The starting design is a helical minibinder of 73 residues, set against a cyclophilin-like domain-containing protein from Lactobacillales.

Target sequence: MICSGCTASSATKDPALNSSTMKNSNSGKHSLEENGEVAVMNIMIEKKPFQIELESNQATKKLIARLPLNLKMNDLHGNEKYAYLLETLPTEIEQVNEIEKGDVMLFGSDCLVLFYQTFSTNYSYTKIGKVKEADQLDFISELEAINVVLTP

Starting design: SPEERLEELEALYEEGVAILEQGPSAEVVAEFEALMAEFSAFGATLVEEDKQIKIEKGSELHEMYRSVMDAAQ

Computed backbone of the complex, before any changes:
């Protein structure tokens, strides 16, 4: 048996770290974001603090400009809390197909929705953001309505 | 007048109910979304003391819409 000398010098070409950690996850990369920041909005749900990582669109820019907001959000079908706003927001309506727990969406131009379940949907929304640590939202499933304060 | 504006809001509300009575379909979704866009834009023009009425009626339309469409899903 003849050894062809395929002992490659691949020693230095092991860029194992080029993606060491799926930290190539999208929004976590601070490469060249405008202003170098991911926009975040604070949301107090029944006196428990959370943060919403915001989408970058005209709806979220306008919403931030109106903070703080105090809302009473009503339950719908054990999946979501919703509240109609006094003023409309610009919309970028799209079919989302899948709702994930913690998603925050705008239905129409003035209905803010906080989802606390994961499910498929045929409804269309403007994306607003996603609640960080959404696993902590289960307590609102027991409530018919929640008091919510949105702040910058 | 503020009374005339409330009457027009009520008319839009009743139009929304009528659309939803047609039952679930892609056509009803499109019609209702267009109606709700009009309802929301008009509601934003109300005087401050009447905007709570817009919120209440908008929530009623939302719940009716979801009740009709979710039952078909």
């Amino acid at each position: 048996m003849i050894c062809s000398g395929c002992t490659a010098s691949s020693a230095t070409k092991d860029p194992a770290l080029n993606s060491s950690t799926m930290k190539n996850s999208n929004s976590g990369k601070h490469s060249l974001e405008e202003n170098g920041e991911v926009a975040v909005m604070n949301i107090m749900i029944e006196k428990k603090p959370f943060q919403i990582e915001l989408e970058s669109n005209q709806a979220t820019k306008k919403l931030i400009a109106r903070l703080p907001l105090n809302l009473k959000m009503n339950d719908l079908h054990g999946n979501e809390k919703y509240a109609y706003l006094l003023e409309t927001l610009p919309t970028e309506i799209e079919q989302v197909n899948e709702i994930e727990k913690g998603d925050v969406m705008l239905f129409g131009s003035d209905c803010l929705v906080l989802f606390y379940q994961t499910f498929s949907t045929n409804y269309s929304y403007t994306k607003i953001g996603k609640v960080k640590e959404a696993d902590q939202l289960d307590f609102i499933s027991e409530l018919e309505a929640i008091n919510v304060v949105l702040t910058p | 007048s503020p009374e005339e504006r409330l009457e027009e809001l009520e008319a839009l509300y009743e139009e929304g109910v009528a659309i939803l009575e047609q039952g679930p379909s892609a056509e009803v979704v499109a019609e209702f979304e267009a109606l709700m866009a009009e309802f929301s834009a008009f509601g934003a023009t109300l005087v401050e003391e009447d905007k709570q009425i817009k919120i209440e009626k908008g929530s009623e339309l939302h719940e009716m819409y979801r009740s009709v469409m979710d039952a078909a899903q």

The binder's third helix lies across the target's strand residues Leu76, Tyr82, Tyr84 and Phe107, reaching loop residues Leu86 and Glu87 at one end and His77 and Tyr123 at the other. The second helix runs alongside, with Met36 against target Tyr84 and Ser40 hydrogen-bonded to target Asp110. All structures and effects described here are computed predictions, not measurements. Each mutant is compared with its parent, the best design up to that point.

## Mutant 1: A44Y+I55V

Binder Ala44, in helix 2, grazes target Leu86 and Glu87, while Ile55, in helix 3, rests on target Tyr84 and Leu86. The modeled complex suggests that A44Y+I55V greatly loosens binding. Tyr44 meets target Glu87, but the binder shifts, Val55 has no stable contact, and the salt bridge from binder Lys51 to Glu87 disappears. The bulky tyrosine may displace the binder, although this mutant cannot separate the replacements.

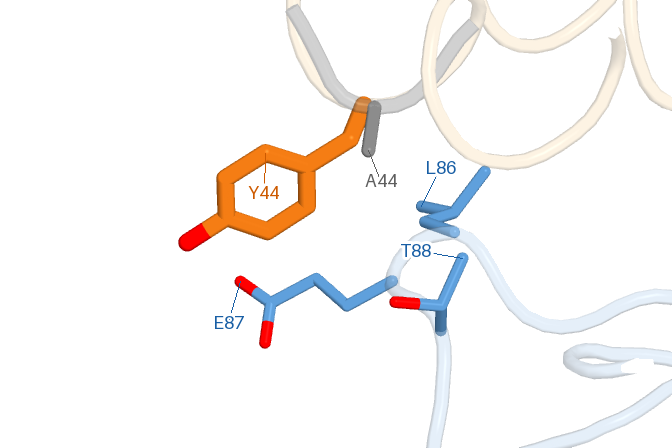
A44Y beside target Leu86, Glu87 and Thr88, with the old side chain gray, the new one orange and target residues blue. Only one of the repeated predictions is pictured each time, with dashes for its possible hydrogen bonds; the discussion ignores those that don't recur across predictions.

## Mutant 2: R66I

Binder Arg66, in helix 3, lies against target Leu76 and Tyr123 and forms a salt bridge with Glu80. Under R66I, predicted binding is far worse. The binder can no longer be placed reliably, probably because isoleucine has neither the reach nor the charge to pair with the target's glutamate.

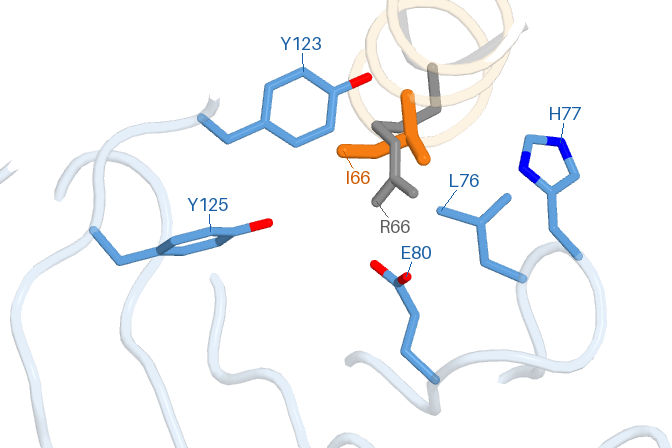
R66I among target Leu76, His77, Glu80 and Tyr123.

## Mutant 3: K54Y

Binder Lys54, in helix 3, pairs with target Asp110 and hydrogen-bonds to the backbone of Leu85. Put simply, K54Y is predicted to make the binder stick far less tightly. No dependable arrangement of the complex emerges. A broad, neutral ring is presumably a poor substitute for a slender chain with a compact charged tip.

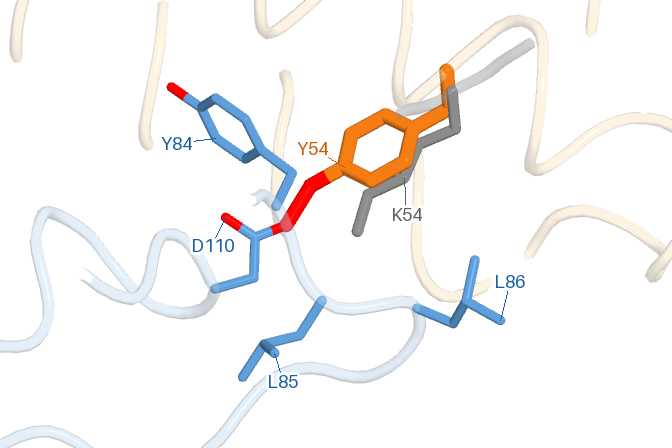
K54Y near target Tyr84, Leu85, Leu86 and Asp110.

## Mutant 4: R66W

Tryptophan replaces binder Arg66, the neighbor of target Leu76, Glu80 and Tyr123. Carrying R66W, the binder is expected to attach much less firmly. Its position becomes uncertain, as with isoleucine, which suggests that even a large nonpolar surface cannot stand in for a flexible, positive side chain here.

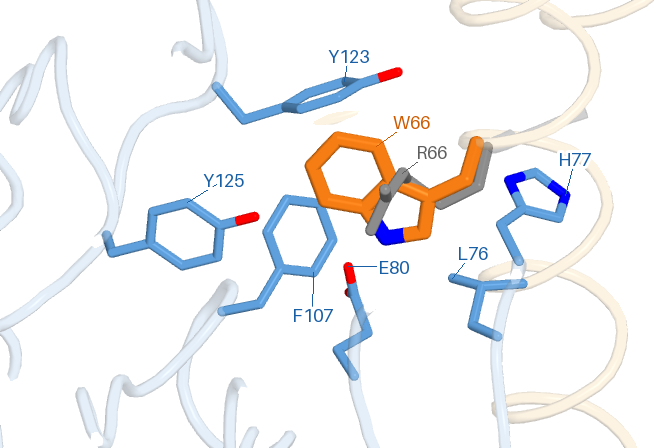
R66W overlaid on the parent's pose, with target Leu76, Glu80, Phe107 and Tyr123.

## Mutant 5: Y65L

Binder Tyr65, in helix 3, sits against the rings of target Phe107 and Tyr123. The modeling suggests that Y65L loosens binding sharply. It yields no trustworthy placement from which to read new contacts. Leucine is hydrophobic but shorter and not flat, so it may fit these aromatic neighbors poorly.

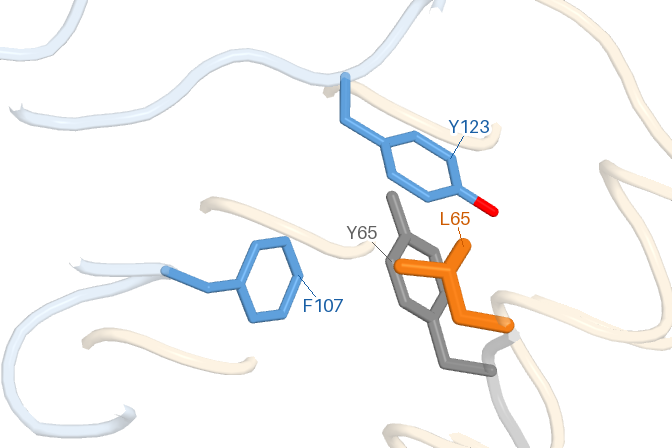
Y65L beside target Phe107 and Tyr123.

## Mutant 6: D70S

Near the end of helix 3, binder Asp70 hydrogen-bonds to target His77 and Tyr123. Under D70S, computed binding is far worse, and the geometry of the complex is unresolved. Serine can form hydrogen bonds, but its short, neutral side chain probably cannot reproduce those of a carboxylate.

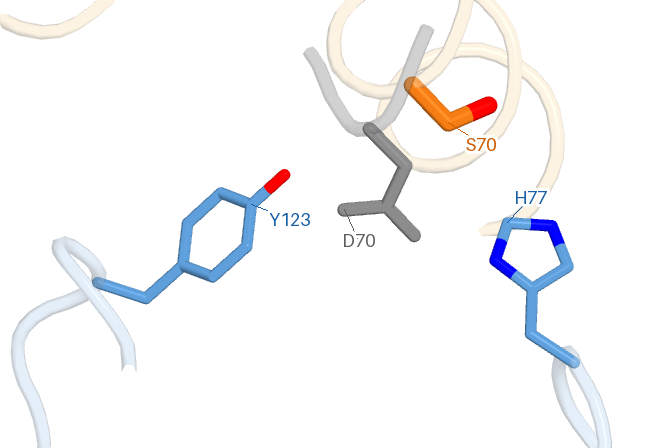
D70S overlaid on the parent's pose, with target His77 and Tyr123.

## Mutant 7: V29K+H62Y

Binder Val29, in helix 2, has no lasting target contact, whereas His62, in helix 3, touches target Tyr82, Tyr84 and Phe107 and hydrogen-bonds to Tyr84. In short, V29K+H62Y is predicted to make the binder stick more tightly, and this mutant becomes the parent.

Tyr62 keeps the aromatic neighbors, extends to target Leu76 and Cys111, and hydrogen-bonds to Glu80 instead of Tyr84. Lys29 only brushes target Asn122 and Ser124. Fuller packing by the longer ring is the likelier explanation, though neither replacement is tested alone.

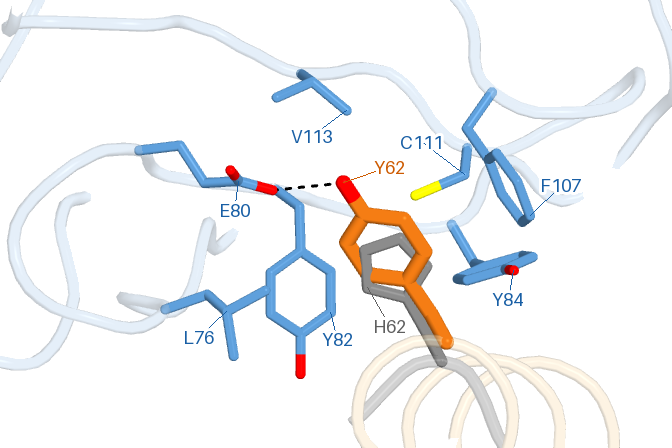
H62Y among target Leu76, Glu80, Tyr82, Tyr84, Phe107 and Cys111.

## Mutant 8: I55V

Binder Ile55, which rests on target Tyr84 and Leu86, is shortened by one carbon. Carrying I55V, the binder is expected to attach more firmly, and the replacement is kept. Val55 holds the same partners, while binder Lys51 ceases to lean on target Leu86, so the contacts do not explain the gain. The loss in mutant 1 therefore probably reflects A44Y or the different parent.

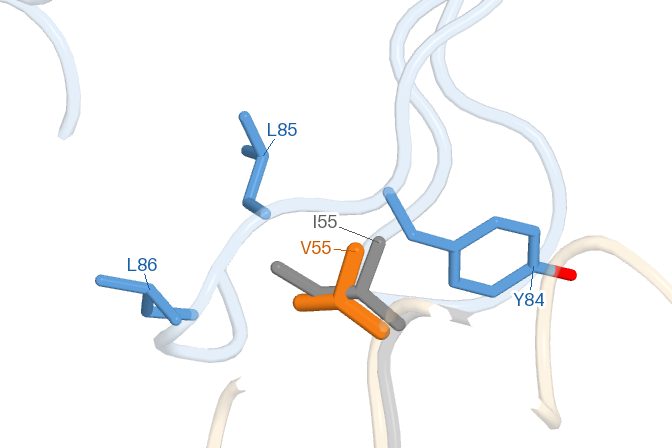
I55V beside target Tyr84, Leu85 and Leu86.

## Mutant 9: Y62M

Binder Tyr62 nestles among target Leu76, Tyr82, Tyr84, Phe107 and Cys111 and hydrogen-bonds to Glu80. The modeled complex suggests that Y62M greatly weakens binding relative to the parent. The binder has no well-defined position. Methionine lacks the rigid ring and hydrogen-bond donor that tyrosine and histidine share, so hydrophobicity alone appears insufficient.

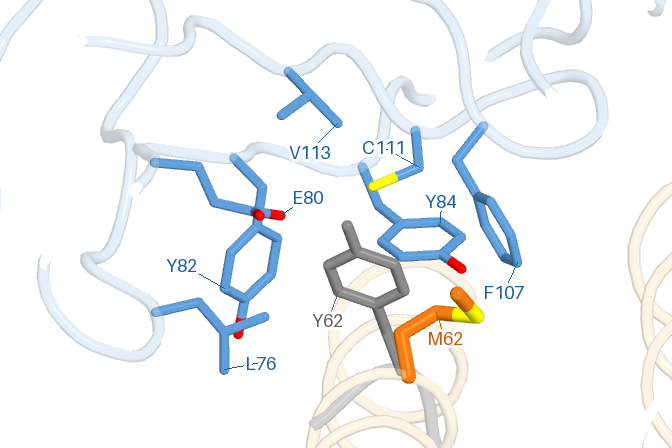
Y62M overlaid on the parent's pose, with target Leu76, Glu80, Tyr82, Tyr84 and Phe107.

## Mutant 10: D70A

Alanine replaces binder Asp70, the hydrogen-bonding partner of target His77 and Tyr123. Under D70A, predicted binding is much worse. Ala70 merely skims target Tyr123, and new packing between binder Glu63 and target Leu76 does not compensate. Together with D70S, this suggests that the carboxylate fastens the helix end to the target's loops.

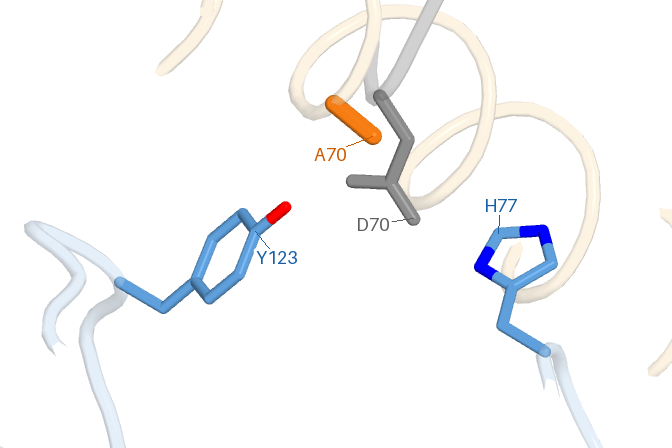
D70A beside target His77 and Tyr123.

## Mutant 11: S40G+E63D

Binder Ser40 hydrogen-bonds to target Asp110, and Glu63, in helix 3, lies against and hydrogen-bonds to target Tyr82. Put simply, S40G+E63D makes the modeled binder stick far less tightly. Those bonds vanish: Gly40 only grazes target Thr88, Ser109 and Asp110, and Asp63 faintly touches target Leu76 and His77. Lost reach or lower helix propensity at either position could be responsible.

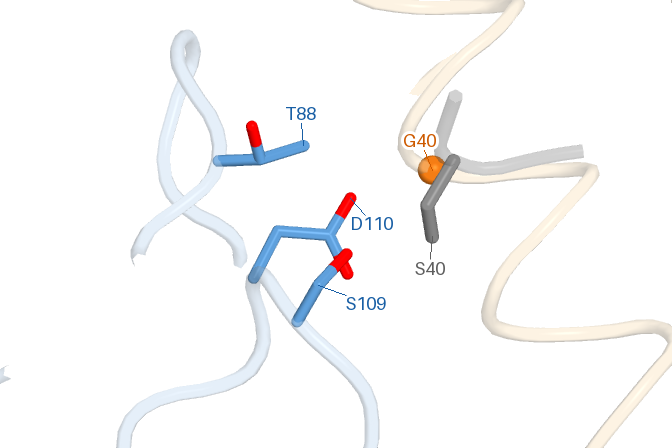
S40G near target Thr88, Ser109 and Asp110.

## Mutant 12: S59E

Binder Ser59, in helix 3, touches target Tyr82. Carrying S59E, the binder is expected to attach about as firmly as before, and the parent is retained. Glu59 lies along target Tyr82 and Tyr84 and hydrogen-bonds to Asn74 and the Tyr84 backbone. The cost of stripping water from a flexible, charged side chain may cancel what these contacts offer.

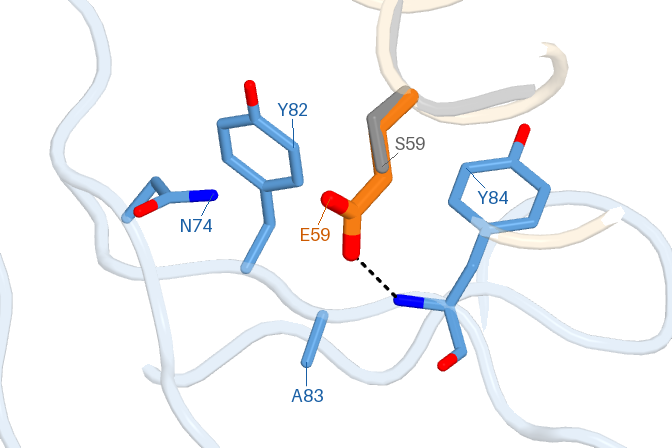
S59E among target Asn74, Tyr82, Ala83 and Tyr84.

## Mutant 13: K54R+R66F

In this parent, binder Lys54 engages target Asp110 and the backbone of Leu85 and Leu86, while binder Arg66 meets target Leu76, Glu80 and Tyr123. The modeling suggests that K54R+R66F loosens binding severely. No reliable docking is found. Losing the charge at position 66 would fit the earlier replacements there, but the share due to K54R cannot be read from this pair.

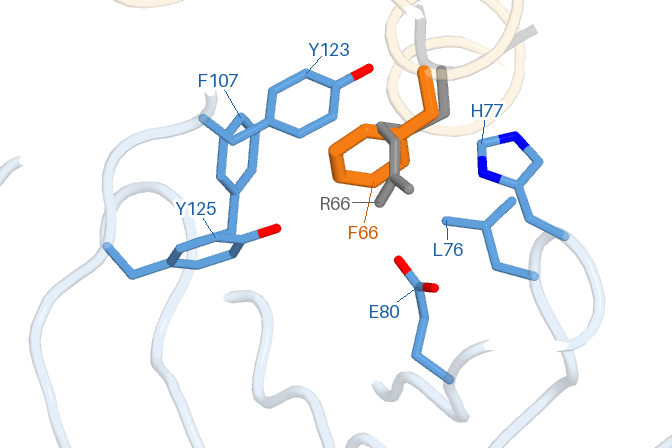
R66F among target Leu76, Glu80, Phe107 and Tyr123.

## Mutant 14: K54Y

Tyrosine again replaces binder Lys54, now in the current parent, beside target Asp110 and the backbone of Leu85 and Leu86. Under K54Y, computed binding is far worse. Tyr54 contacts target Tyr84 and hydrogen-bonds to Asp110, but the salt bridge and backbone bonds are gone. Binder Lys51 trades its salt bridge to target Glu87 for contacts with Leu86, which binder Val55 releases. The ring seems to fit only by disturbing its neighbors.

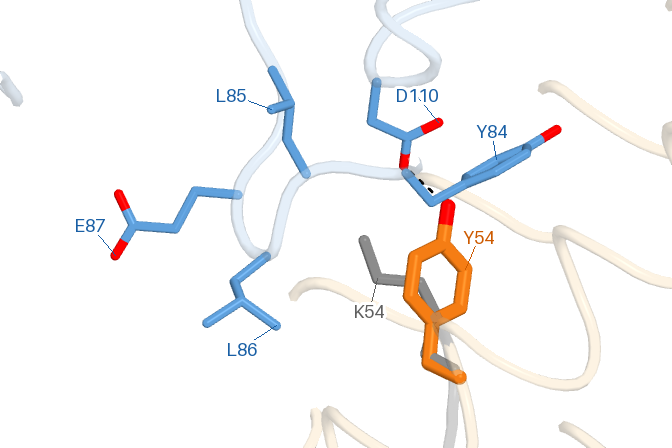
K54Y with target Tyr84, Leu85, Leu86, Glu87 and Asp110.

## Mutant 15: K54R

Binder Lys54, which links target Asp110 to the backbone of Leu85 and Leu86, becomes arginine with no other change. In plain terms, K54R is predicted to make the binder stick much less tightly. Arg54 preserves the salt bridge and backbone bonds and also presses on target Leu86, so the contacts leave the loss unexplained. Its broad guanidinium group may suit the space less well than lysine's small amino group.

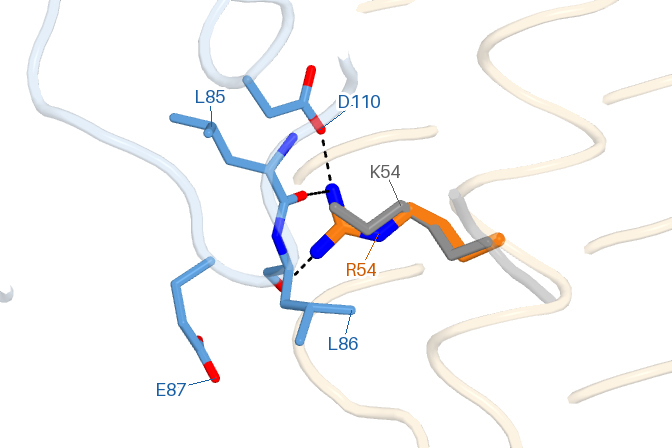
K54R beside target Leu85, Leu86, Glu87 and Asp110.

## Mutant 16: Y65F+D70F

Binder Tyr65 rests on target Phe107 and Tyr123, and binder Asp70 hydrogen-bonds to target His77 and Tyr123. Carrying Y65F+D70F, the binder is expected to attach far less firmly, and its placement is doubtful. Removing the carboxylate could suffice, given the serine and alanine results, so the role of the Tyr65 hydroxyl remains unknown.

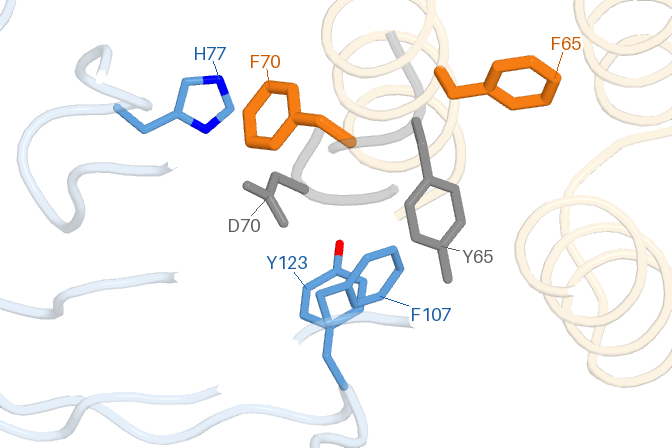
Y65F+D70F overlaid on the parent's pose, with target His77, Phe107 and Tyr123.

## Mutant 17: G58A

Binder Gly58, in helix 3, makes only glancing contact with target Tyr84. The modeled complex suggests that G58A tightens binding, and this mutant becomes the parent. Ala58 settles against Tyr84, although binder Lys54 gives up its bond to the target's Leu86 backbone. The methyl group plausibly fills a small gap, and alanine may also steady the helix.

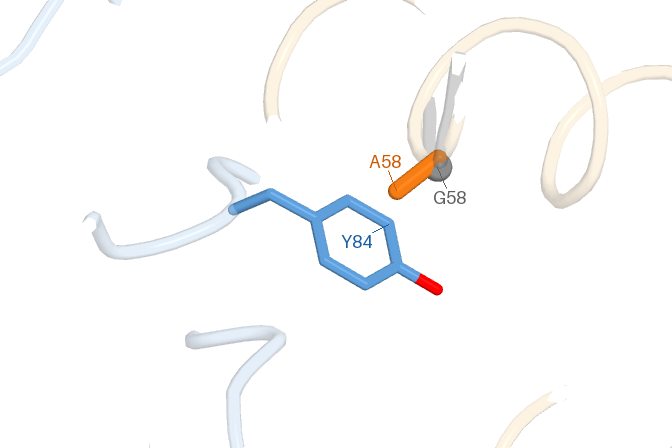
G58A beside target Tyr84.

## Mutant 18: K54N+Y62M

Binder Lys54 holds target Asp110 and the Leu85 backbone, while binder Tyr62 sits among the target's aromatic residues and bonds to Glu80. Under K54N+Y62M, predicted binding is far worse, with no credible geometry for the complex. Y62M is already unfavorable alone, and short, neutral asparagine may add to the damage, though its effect is not isolated.

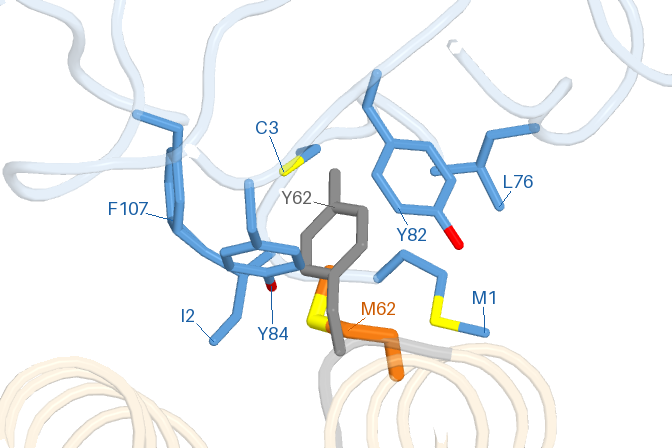
Y62M with target residues including Leu76, Tyr82, Tyr84 and Phe107.

## Mutant 19: S40E

Glutamate replaces binder Ser40, the helix 2 partner of target Asp110. Put simply, S40E is predicted to make the binder stick far less tightly. Glu40 hydrogen-bonds to target Ser109 but brings its negative charge against Asp110. Along the same helix, binder Lys29 and Glu33 lose their packing against target Tyr123 and Phe107, respectively. Repulsion between the carboxylates probably unsettles this helix.

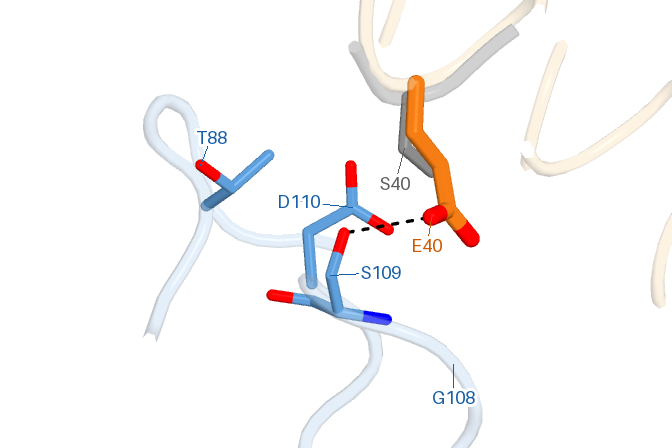
S40E near target Thr88, Gly108, Ser109 and Asp110.

## The final design and the target's preferences

The best design is mutant 17, which carries V29K+I55V+G58A+H62Y. It is predicted to bind far better than the starting design, and its interface is modeled with confidence.

Final design: SPEERLEELEALYEEGVAILEQGPSAEVKAEFEALMAEFSAFGATLVEEDKQIKVEKASELYEMYRSVMDAAQ

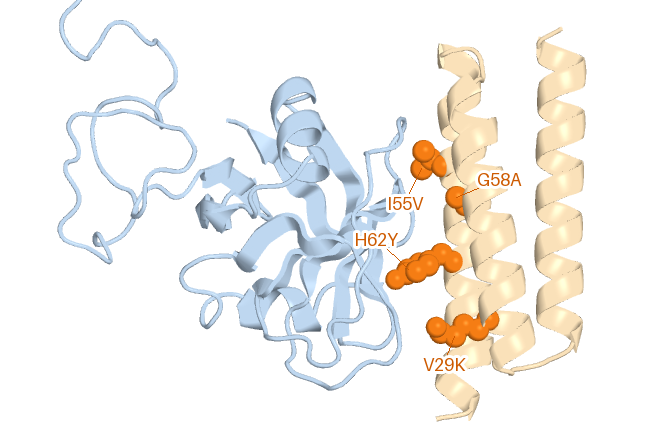
The final complex, with the target pale blue, the binder pale orange and side chains that differ from the start as orange spheres.

The predictions favor a helix that packs closely over the target's aromatic strand surface. At its center, binder position 62 does best with tyrosine, whose ring meets target Tyr82, Tyr84 and Phe107 and whose hydroxyl can reach Glu80, although its gain is seen only together with Lys29. Small nonpolar residues, Val55 and Ala58, suit the surface around target Tyr84, and binder Tyr65 is preferred to leucine against target Phe107 and Tyr123.

Around this core, the predictions favor specific polar partners: binder Lys54 for target Asp110 and the Leu85 backbone, binder Arg66 for target Glu80, and binder Asp70 for target His77 and Tyr123. Binder Ser40 and Glu63 are best retained, though the evidence for Glu63 comes only from a paired replacement, while position 59 accepts serine or glutamate.

The predictions disfavor an acid at binder position 40, methionine at 62, hydrophobic residues at 66 and loss of the carboxylate at 70. At position 54 even arginine fares poorly, so neither a conserved charge nor an added contact is enough to expect tighter binding.